Scientist: What surface does this 90-residue minibinder cover on its target, a DUF2059 domain-containing protein from Labrys?

The target sequence is MLRLRTACLGLAFAFIGVNSLHADDAGRLAQAKEIIVLARTTDNMRKLFPTFLSQMKPMLMRQGADEKTAVEFSKRFAERLDKDLDKFVDLAAQVYAREFSEEDLANLIAFYKSPTGQKMVEKQPVIAQFMATVGMRWGQQVGSEVMGEYLKERAGNKSATP

The starting binder is MDELERFMEEAGFSEETKRRARKIAADAREEALTSPDKAEVLRRVRRRLDEFARRARASGEDPKAVPLLVLMLYVKALFDILGAVAAGLS

In silico complex, binder last:
């Protein structure tokens, strides 16, 4: 199937994506952008900006910048961060549109709009925090047990006392 | 990273100062990927950079170049953290 040609045969109905016959890159990009918004990806990234920017001005001044320079630089940086997030959305949408069919994107939108999907998005930070704690505790426990077994084996393998 | 290394070389930082800068960047990147509290990673990086700057000045590094290196490391840490947030797809 040629990328720019829209002619589809009935045999393409199940495999070649007859439904994609009417899909275009703009439509899939719009679906992908909706998914990024529903998943709150850029919203979560924006939540870090206040912490970063609030530390930038006093950090620059501790390094010798006068207040006027520190304020101006911080302001320009904040404006650039907003612009860079817009570019991120465009790039991420292109990845989604490339990797997922129109049907996949529609299913993802339906999931993220569902009550369970919204709950998963809302709970992701708490889950991630608990999983990091669980993983650290598990790694410490395994490490202690393996080291103890290793040391016991070395003690058991020592030669008989002369 | 190419830009960080090029700047440090062109600015004539000592090998010890460059080593400390690389360690701050490497630790920030690792914590960006593994720590659930990304704002706290930024605060830790800032505190490490304050100490780094004091040590760099005490060791005679160029006082005009140290602030630029500090800023580059701080900005790099932010973007490492933002990339980790984006890769988590939450």
């Amino acid at each position: 199937m040629l990328r720019l040609r829209t002619a589809c045969l009935g045999l393409a109905f199940a495999f070649i994506g007859v439904n994609s016959l009417h899909a275009d890159d703009a439509g899939r990009l719009a679906q992908a952008k909706e998914i990024i918004v529903l998943a709150r990806t850029t919203d979560n990234m924006r939540k870090l900006f206040p912490t970063f920017l609030s530390q930038m001005k006093p950090m620059l001044m501790r390094q010798g910048a006068d207040e006027k320079t520190a304020v101006e630089f911080s302001k320009r940086f904040a404006e650039r961060l907003d612009k860079d997030l817009d570019k991120f959305v465009d790039l991420a949408a292109q990845v989604y549109a490339r990797e997922f069919s129109e049907e996949d994107l529609a299913n993802l939108i339906a999931f993220y709009k569902s009550p369970t999907g919204q709950k998963m998005v809302e709970k992701q930070p708490v889950i991630a925090q608990f999983m990091a704690t669980v993983g650290m505790r598990w790694g410490q426990q395994v490490g202690s047990e393996v080291m103890g077994e290793y040391l016991k084996e070395r003690a058991g393998n020592k030669s008989a006392t002369p | 990273m190419d830009e960080l290394e090029r700047f440090m070389e062109e600015a004539g930082f000592s090998e010890e100062t460059k080593r400390r800068a690389r360690k701050i960047a490497a630790d920030a990147r690792e914590e960006a990927l593994t720590s659930p509290d990304k704002a706290e990673v930024l605060r830790r990086v800032r505190r490490r950079l304050d100490e780094f700057a004091r040590r760099a000045r005490a060791s005679g590094e160029d006082p005009k170049a140290v602030p630029l290196l500090v800023l580059m490391l701080y900005v790099k840490a932010l973007f490492d953290i933002l990339g980790a947030v984006a890769a988590g797809l939450s």

Colleague: A mostly helical patch, where target M45, L48, F49, F52, M56, M59 and F77 form a hydrophobic stretch beside polar Q55, R62 and Q63. The binder covers it with its third and fourth helices and a loop. All structures and outcomes here are computed at the interface, not measured.

Scientist: What does the first round's substitution, A to L at binder position 39, do?

Colleague: Predicted affinity decreases. In the third helix, alanine touches target T51, and leucine adds L48. But binder K38 loses L48 and binder R46 loses its hydrogen bond to target Q55, so the branched side chain may disturb its neighbors.

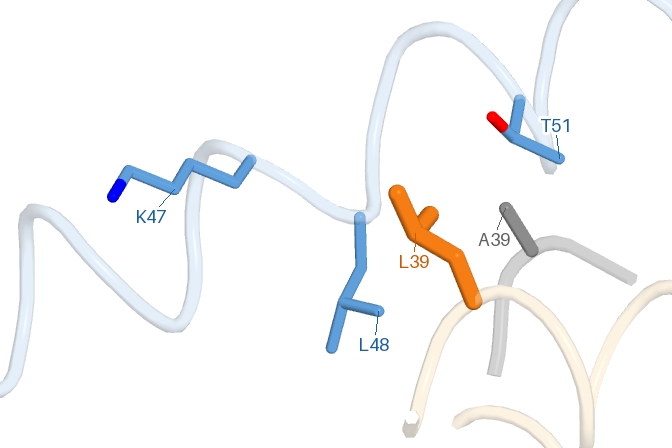
A to L at position 39 near target K47, L48 and T51, with the old side chain gray, the new one orange and target residues blue. These views use one predicted model apiece and draw its polar contacts as dashes; the discussion ignores those that don't recur across predictions.

Scientist: And F to Y at position 79, in the fourth helix?

Colleague: That is computed to be favorable, and it enters the parent sequence, the best design so far. The ring stays against target L81, while the new hydroxyl hydrogen-bonds to target D84, which plausibly helps in this setting.

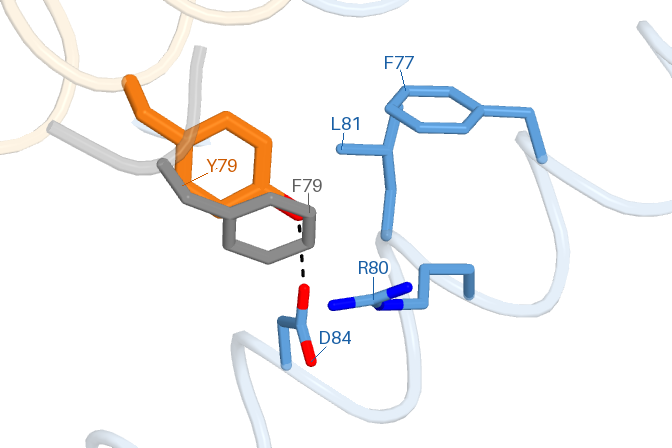
F to Y at position 79, with target F77, R80, L81 and D84.

Scientist: What about L to F next door, at position 78?

Colleague: Predicted affinity is essentially unchanged, so leucine stays. It touches target F52 and L81, and phenylalanine adds L48 and F49, without evident benefit.

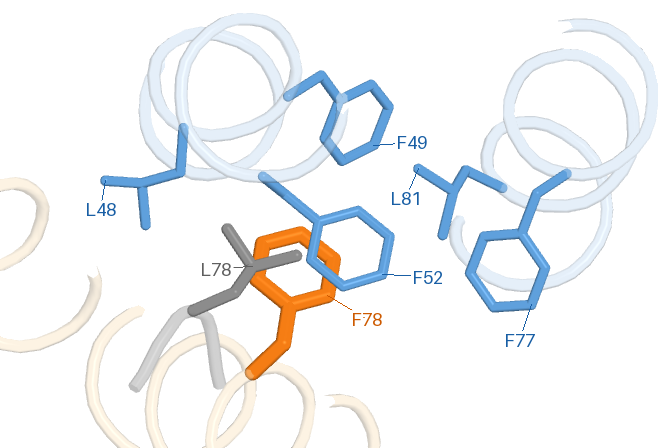
L to F at position 78, with target L48, F49, F52 and L81.

Scientist: Then L to V at position 82?

Colleague: It is computed to be unfavorable and is dropped. Leucine spans target M45 and F49, whereas valine reaches only M45, probably leaving hydrophobic space unfilled.

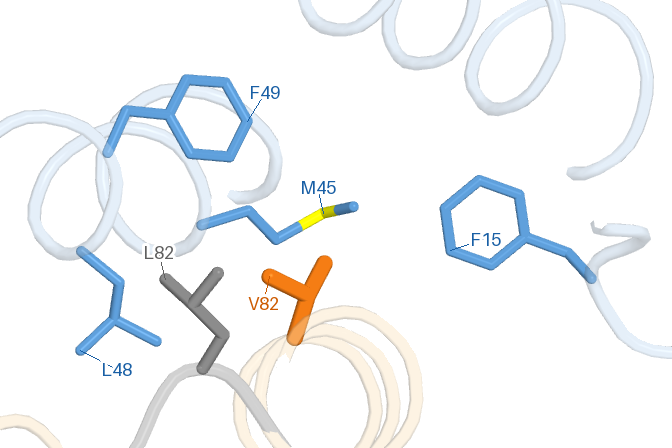
L to V at position 82, with target M45, L48 and F49.

Scientist: How does A to M at position 86 fare?

Colleague: Predicted affinity holds steady, and alanine remains. Methionine extends beyond target F88 to T41, M45 and A92, so there is room here but no apparent reward for filling it.

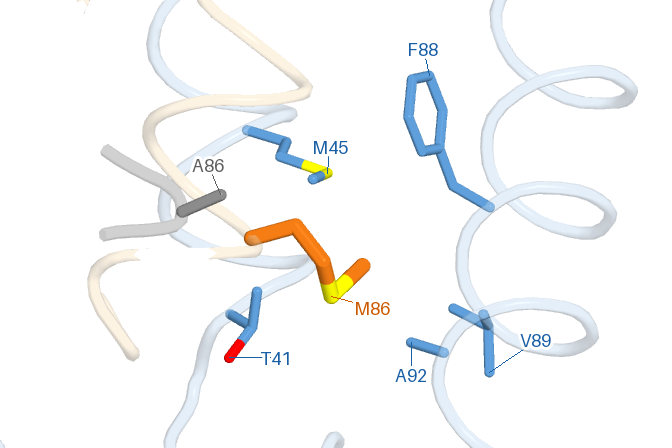
A to M at position 86, with target T41, M45, F88 and A92.

Scientist: And S to R at position 90, the binder's last residue?

Colleague: It is computed to be neutral and is left out. Serine only grazes target N44, and arginine only grazes Q124, so neither really engages.

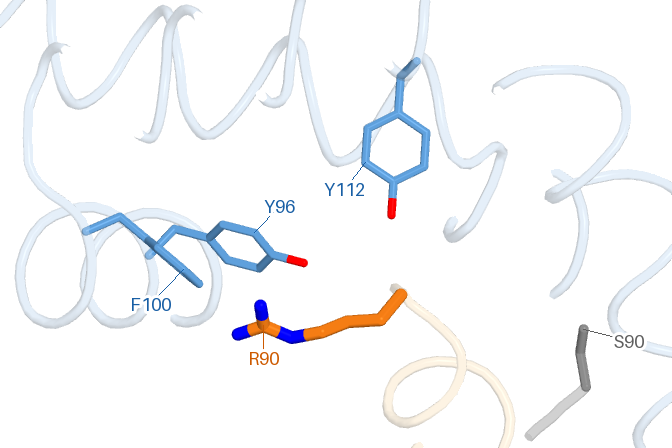
S to R at position 90, with target Y96, F100 and Y112, and the old binder overlaid on the new pose.

Scientist: What happens with D to F at position 37 together with L to F at position 78?

Colleague: Predicted affinity increases, and both join the parent sequence. The loop aspartate has no stable target contact, while F37 rests against target Q129. Binder F78 again adds target L48 and F49. Since F78 alone is neutral, the gain probably comes from F37 or from the pairing.

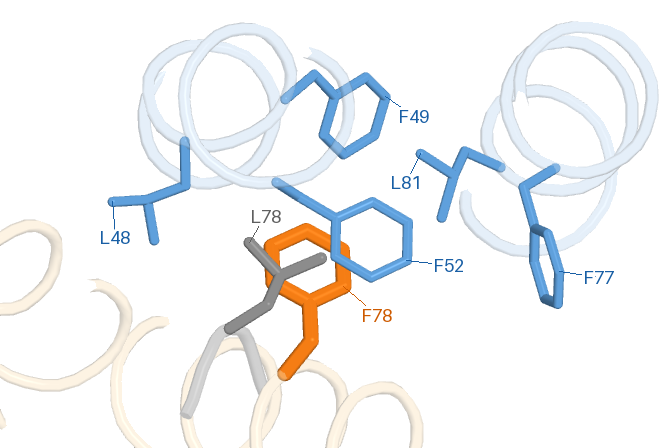
L to F at position 78, with target L48, F49, F52, F77 and L81.

Scientist: What about A to F at position 86?

Colleague: Predicted affinity hardly moves, so the parent sequence stands. Alanine now just brushes target T41 and M45. The ring engages both, plus I36, F88, V89 and A92, while binder F78 loses target L81. As with methionine, more contact brings no clear gain.

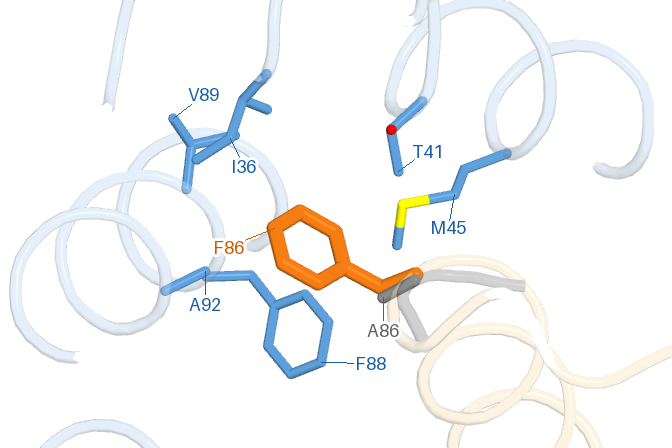
A to F at position 86, with target I36, T41, M45, F88, V89 and A92.

Scientist: Next, R to Q at position 43 with Y to F at position 79?

Colleague: The pair is computed to be strongly unfavorable and is discarded. Arginine lies against target T51, which glutamine scarcely reaches. Binder F79 keeps target L81 and gains F77, but cannot hydrogen-bond to D84. This round cannot divide the blame.

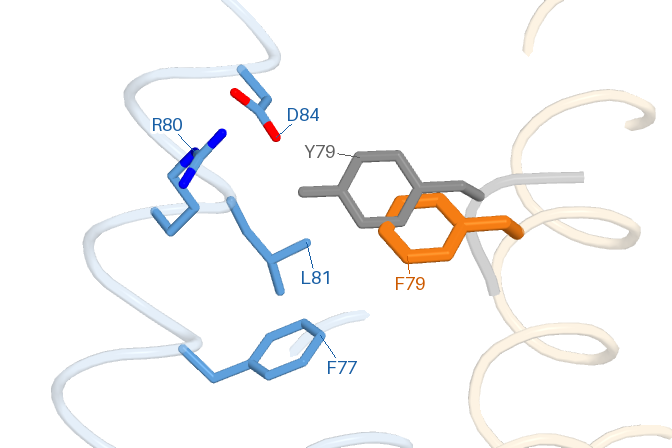
Y to F at position 79, with target F77, R80, L81 and D84.

Scientist: And L to D at position 42 with D to E at position 50?

Colleague: Predicted affinity decreases sharply, so neither is kept. Leucine covers target T51 and F52, while aspartate loses F52 and puts a charge near hydrophobic surface. Binder D50 has a salt bridge to target R62, which the longer glutamate loses despite its matching charge. Either could be costly.

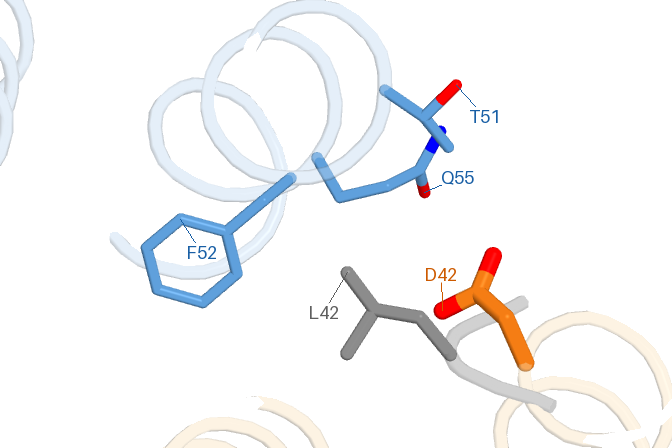
L to D at position 42, with target T51, F52 and Q55.

Scientist: How about A to H at position 53 with Y to I at position 74?

Colleague: Together they are computed to be highly unfavorable and are set aside. Histidine meets target Q63 more closely than alanine does, but binder R57 loses its hydrogen bond there. Tyrosine contacts target F52, M56 and M59, and hydrogen-bonds to Q55 and the F52 backbone. Isoleucine loses M56 and both bonds, making it a suspect, though it isn't isolated.

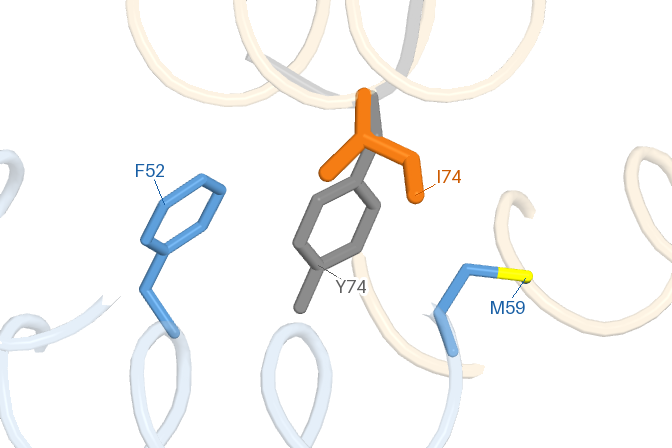
Y to I at position 74, with target F52 and M59, and the old binder overlaid on the new pose.

Scientist: And Y to K at position 74, by itself?

Colleague: There is a large decrease in predicted affinity, so tyrosine stays. Lysine still touches target F52 and M59 and hydrogen-bonds to Q55, but loses M56 and the backbone bond. The site seems to need a broad ring and a well-placed hydroxyl, which isoleucine also lacks.

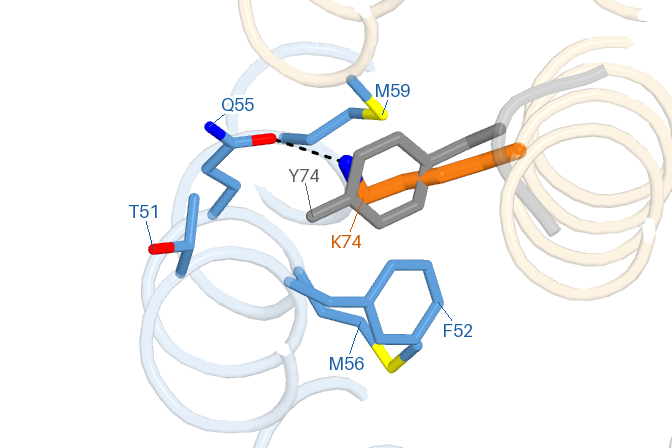
Y to K at position 74, with target F52, Q55, M56 and M59.

Scientist: What does L to R at position 42 do?

Colleague: Predicted affinity decreases steeply, and leucine is retained. Arginine keeps the contacts with target T51 and F52, but binder Y74 loses its hydrogen bond to target Q55. With the aspartate round, this suggests that either charge suits the spot poorly.

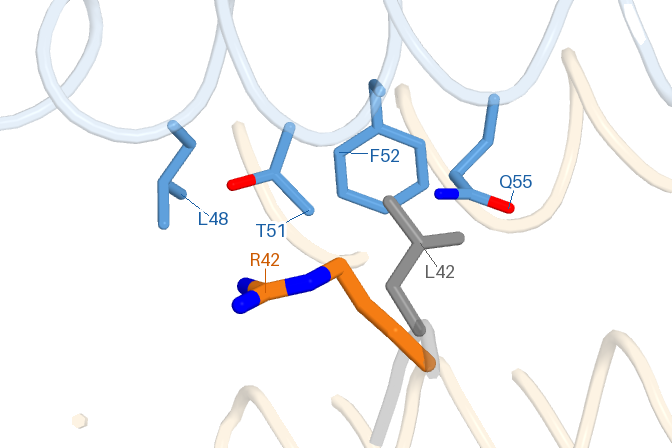
L to R at position 42, with target L48, T51, F52 and Q55.

Scientist: And L to R at position 71?

Colleague: That is computed to be unfavorable and goes no further. Leucine here lightly touches target M56, M59, L60 and F73. Arginine presses closer to L60 and F73, but a charge among nonpolar residues probably carries a cost. Binder R57 also loses its hydrogen bond to target Q63.

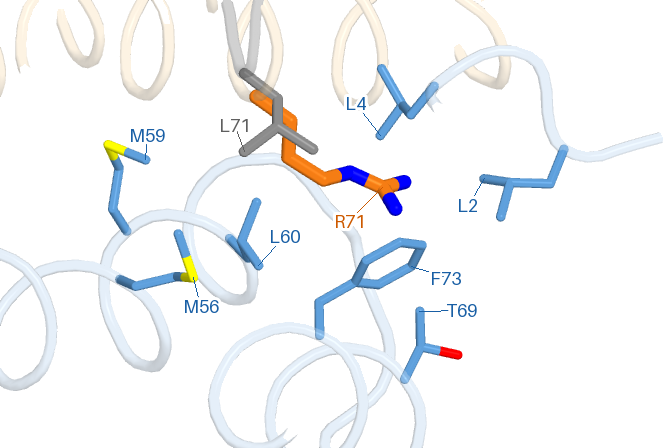
L to R at position 71, with target M56, M59, L60 and F73.

Scientist: What about A to K at position 39?

Colleague: Predicted affinity stays about level, and alanine remains. It now skims target L48 and T51, and lysine does likewise, also brushing K47. Size alone therefore doesn't explain leucine's result; flexible lysine may simply keep out of the way.

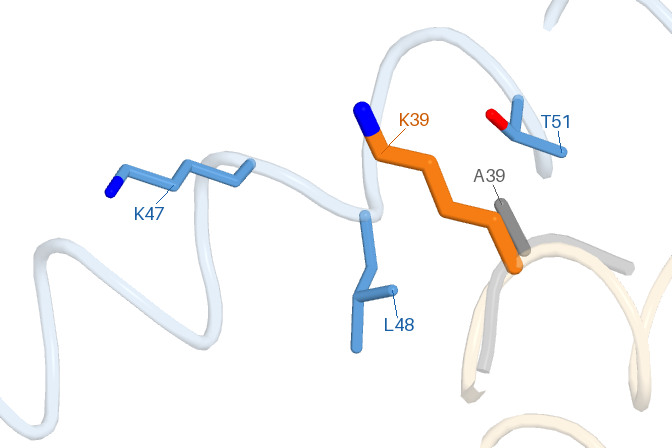
A to K at position 39, with target K47, L48 and T51.

Scientist: Then A to G at position 53, in the third helix?

Colleague: Predicted affinity increases, and glycine enters the parent sequence. Both residues only graze target Q63, so local contacts don't explain it. Elsewhere, binder R46, R57 and L68 settle against target M59, Q63 and F73 respectively, while binder F78 and Y79 lose target L81. Removing the methyl may let the helices reseat.

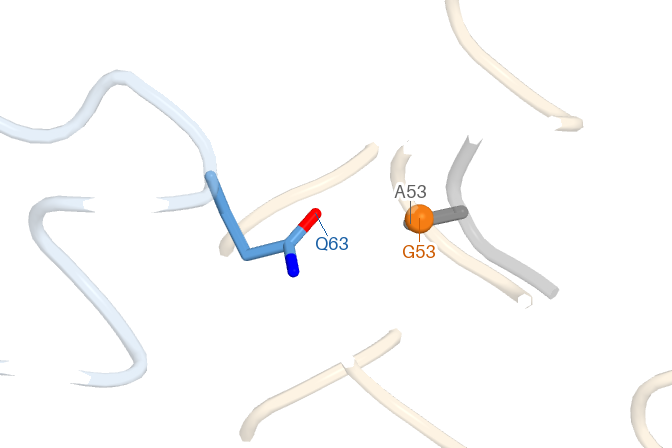
A to G at position 53, with target Q63.

Scientist: How does P to T at position 36 fare?

Colleague: It is computed to make little difference, so proline stays. This loop residue touches target A128, Q129 and A132, and threonine keeps only Q129. New contacts, such as binder F78 with target L81, may compensate.

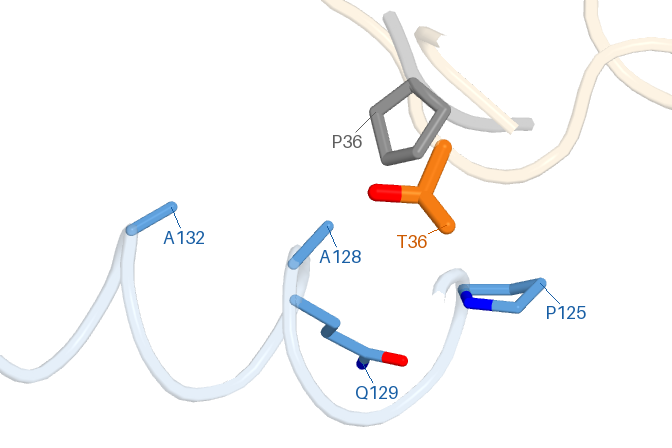
P to T at position 36, with target A128, Q129 and A132.

Scientist: And Y to F at position 79, alone?

Colleague: Predicted affinity is about the same, and tyrosine is kept. Phenylalanine gives up target F88 and the D84 hydrogen bond but touches L81, while binder L82 trades target F88 for L48 and F49. So the hydroxyl's value seems to depend on its surroundings. This casts suspicion on Q43 in the earlier pair, although that parent sequence lacks G53.

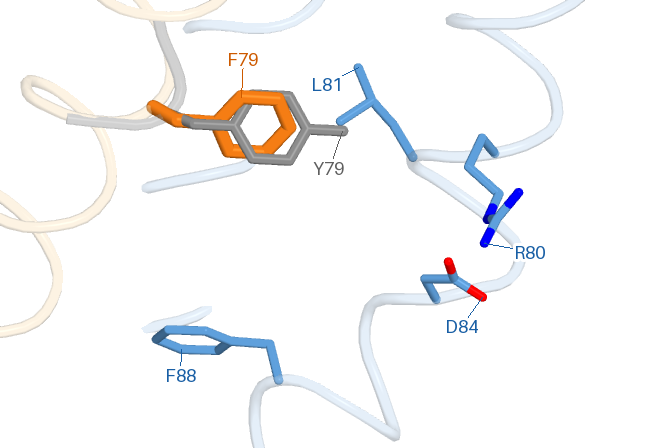
Y to F at position 79, with target R80, L81, D84 and F88.

Scientist: Which design comes out best overall?

Colleague: The one carrying F37, G53, F78 and Y79. Its predicted affinity is far higher than the starting binder's, and its modelled interface is confident.

Its sequence is MDELERFMEEAGFSEETKRRARKIAADAREEALTSPFKAEVLRRVRRRLDEFGRRARASGEDPKAVPLLVLMLYVKAFYDILGAVAAGLS

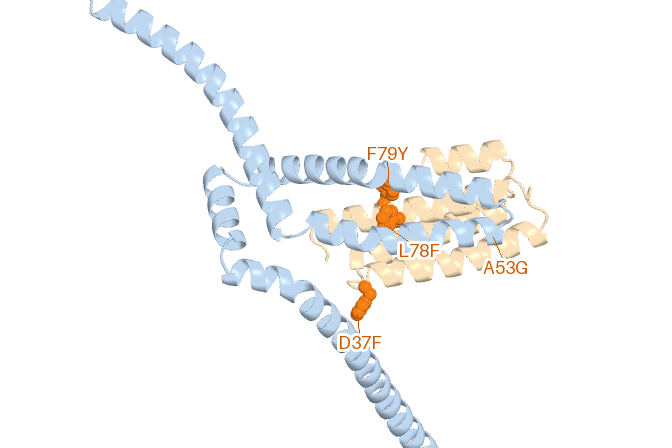
The final complex, with the target pale blue, the binder pale orange and side chains that differ from the start as orange spheres.

Scientist: So what does this target want from a binder?

Colleague: The predictions favor hydrophobic coverage with well-placed polar groups. Binder Y74 is central, laying its ring against target F52, M56 and M59 and hydrogen-bonding to Q55 and the F52 backbone. They favor leucine at binder positions 42, 71 and 82, facing target F52, F73 and M45 respectively. Glycine is preferred at 53, and phenylalanine at 37 alongside phenylalanine at 78. Tyrosine at 79 helps or matches phenylalanine, depending on context.

Binder R43, D50 and R57, facing target T51, R62 and Q63, look worth keeping, though none is tested alone. The predictions disfavor charge at binder positions 42, 71 and 74, a shorter side chain at 82 and leucine at 39, and they show no reward for extra bulk at 86.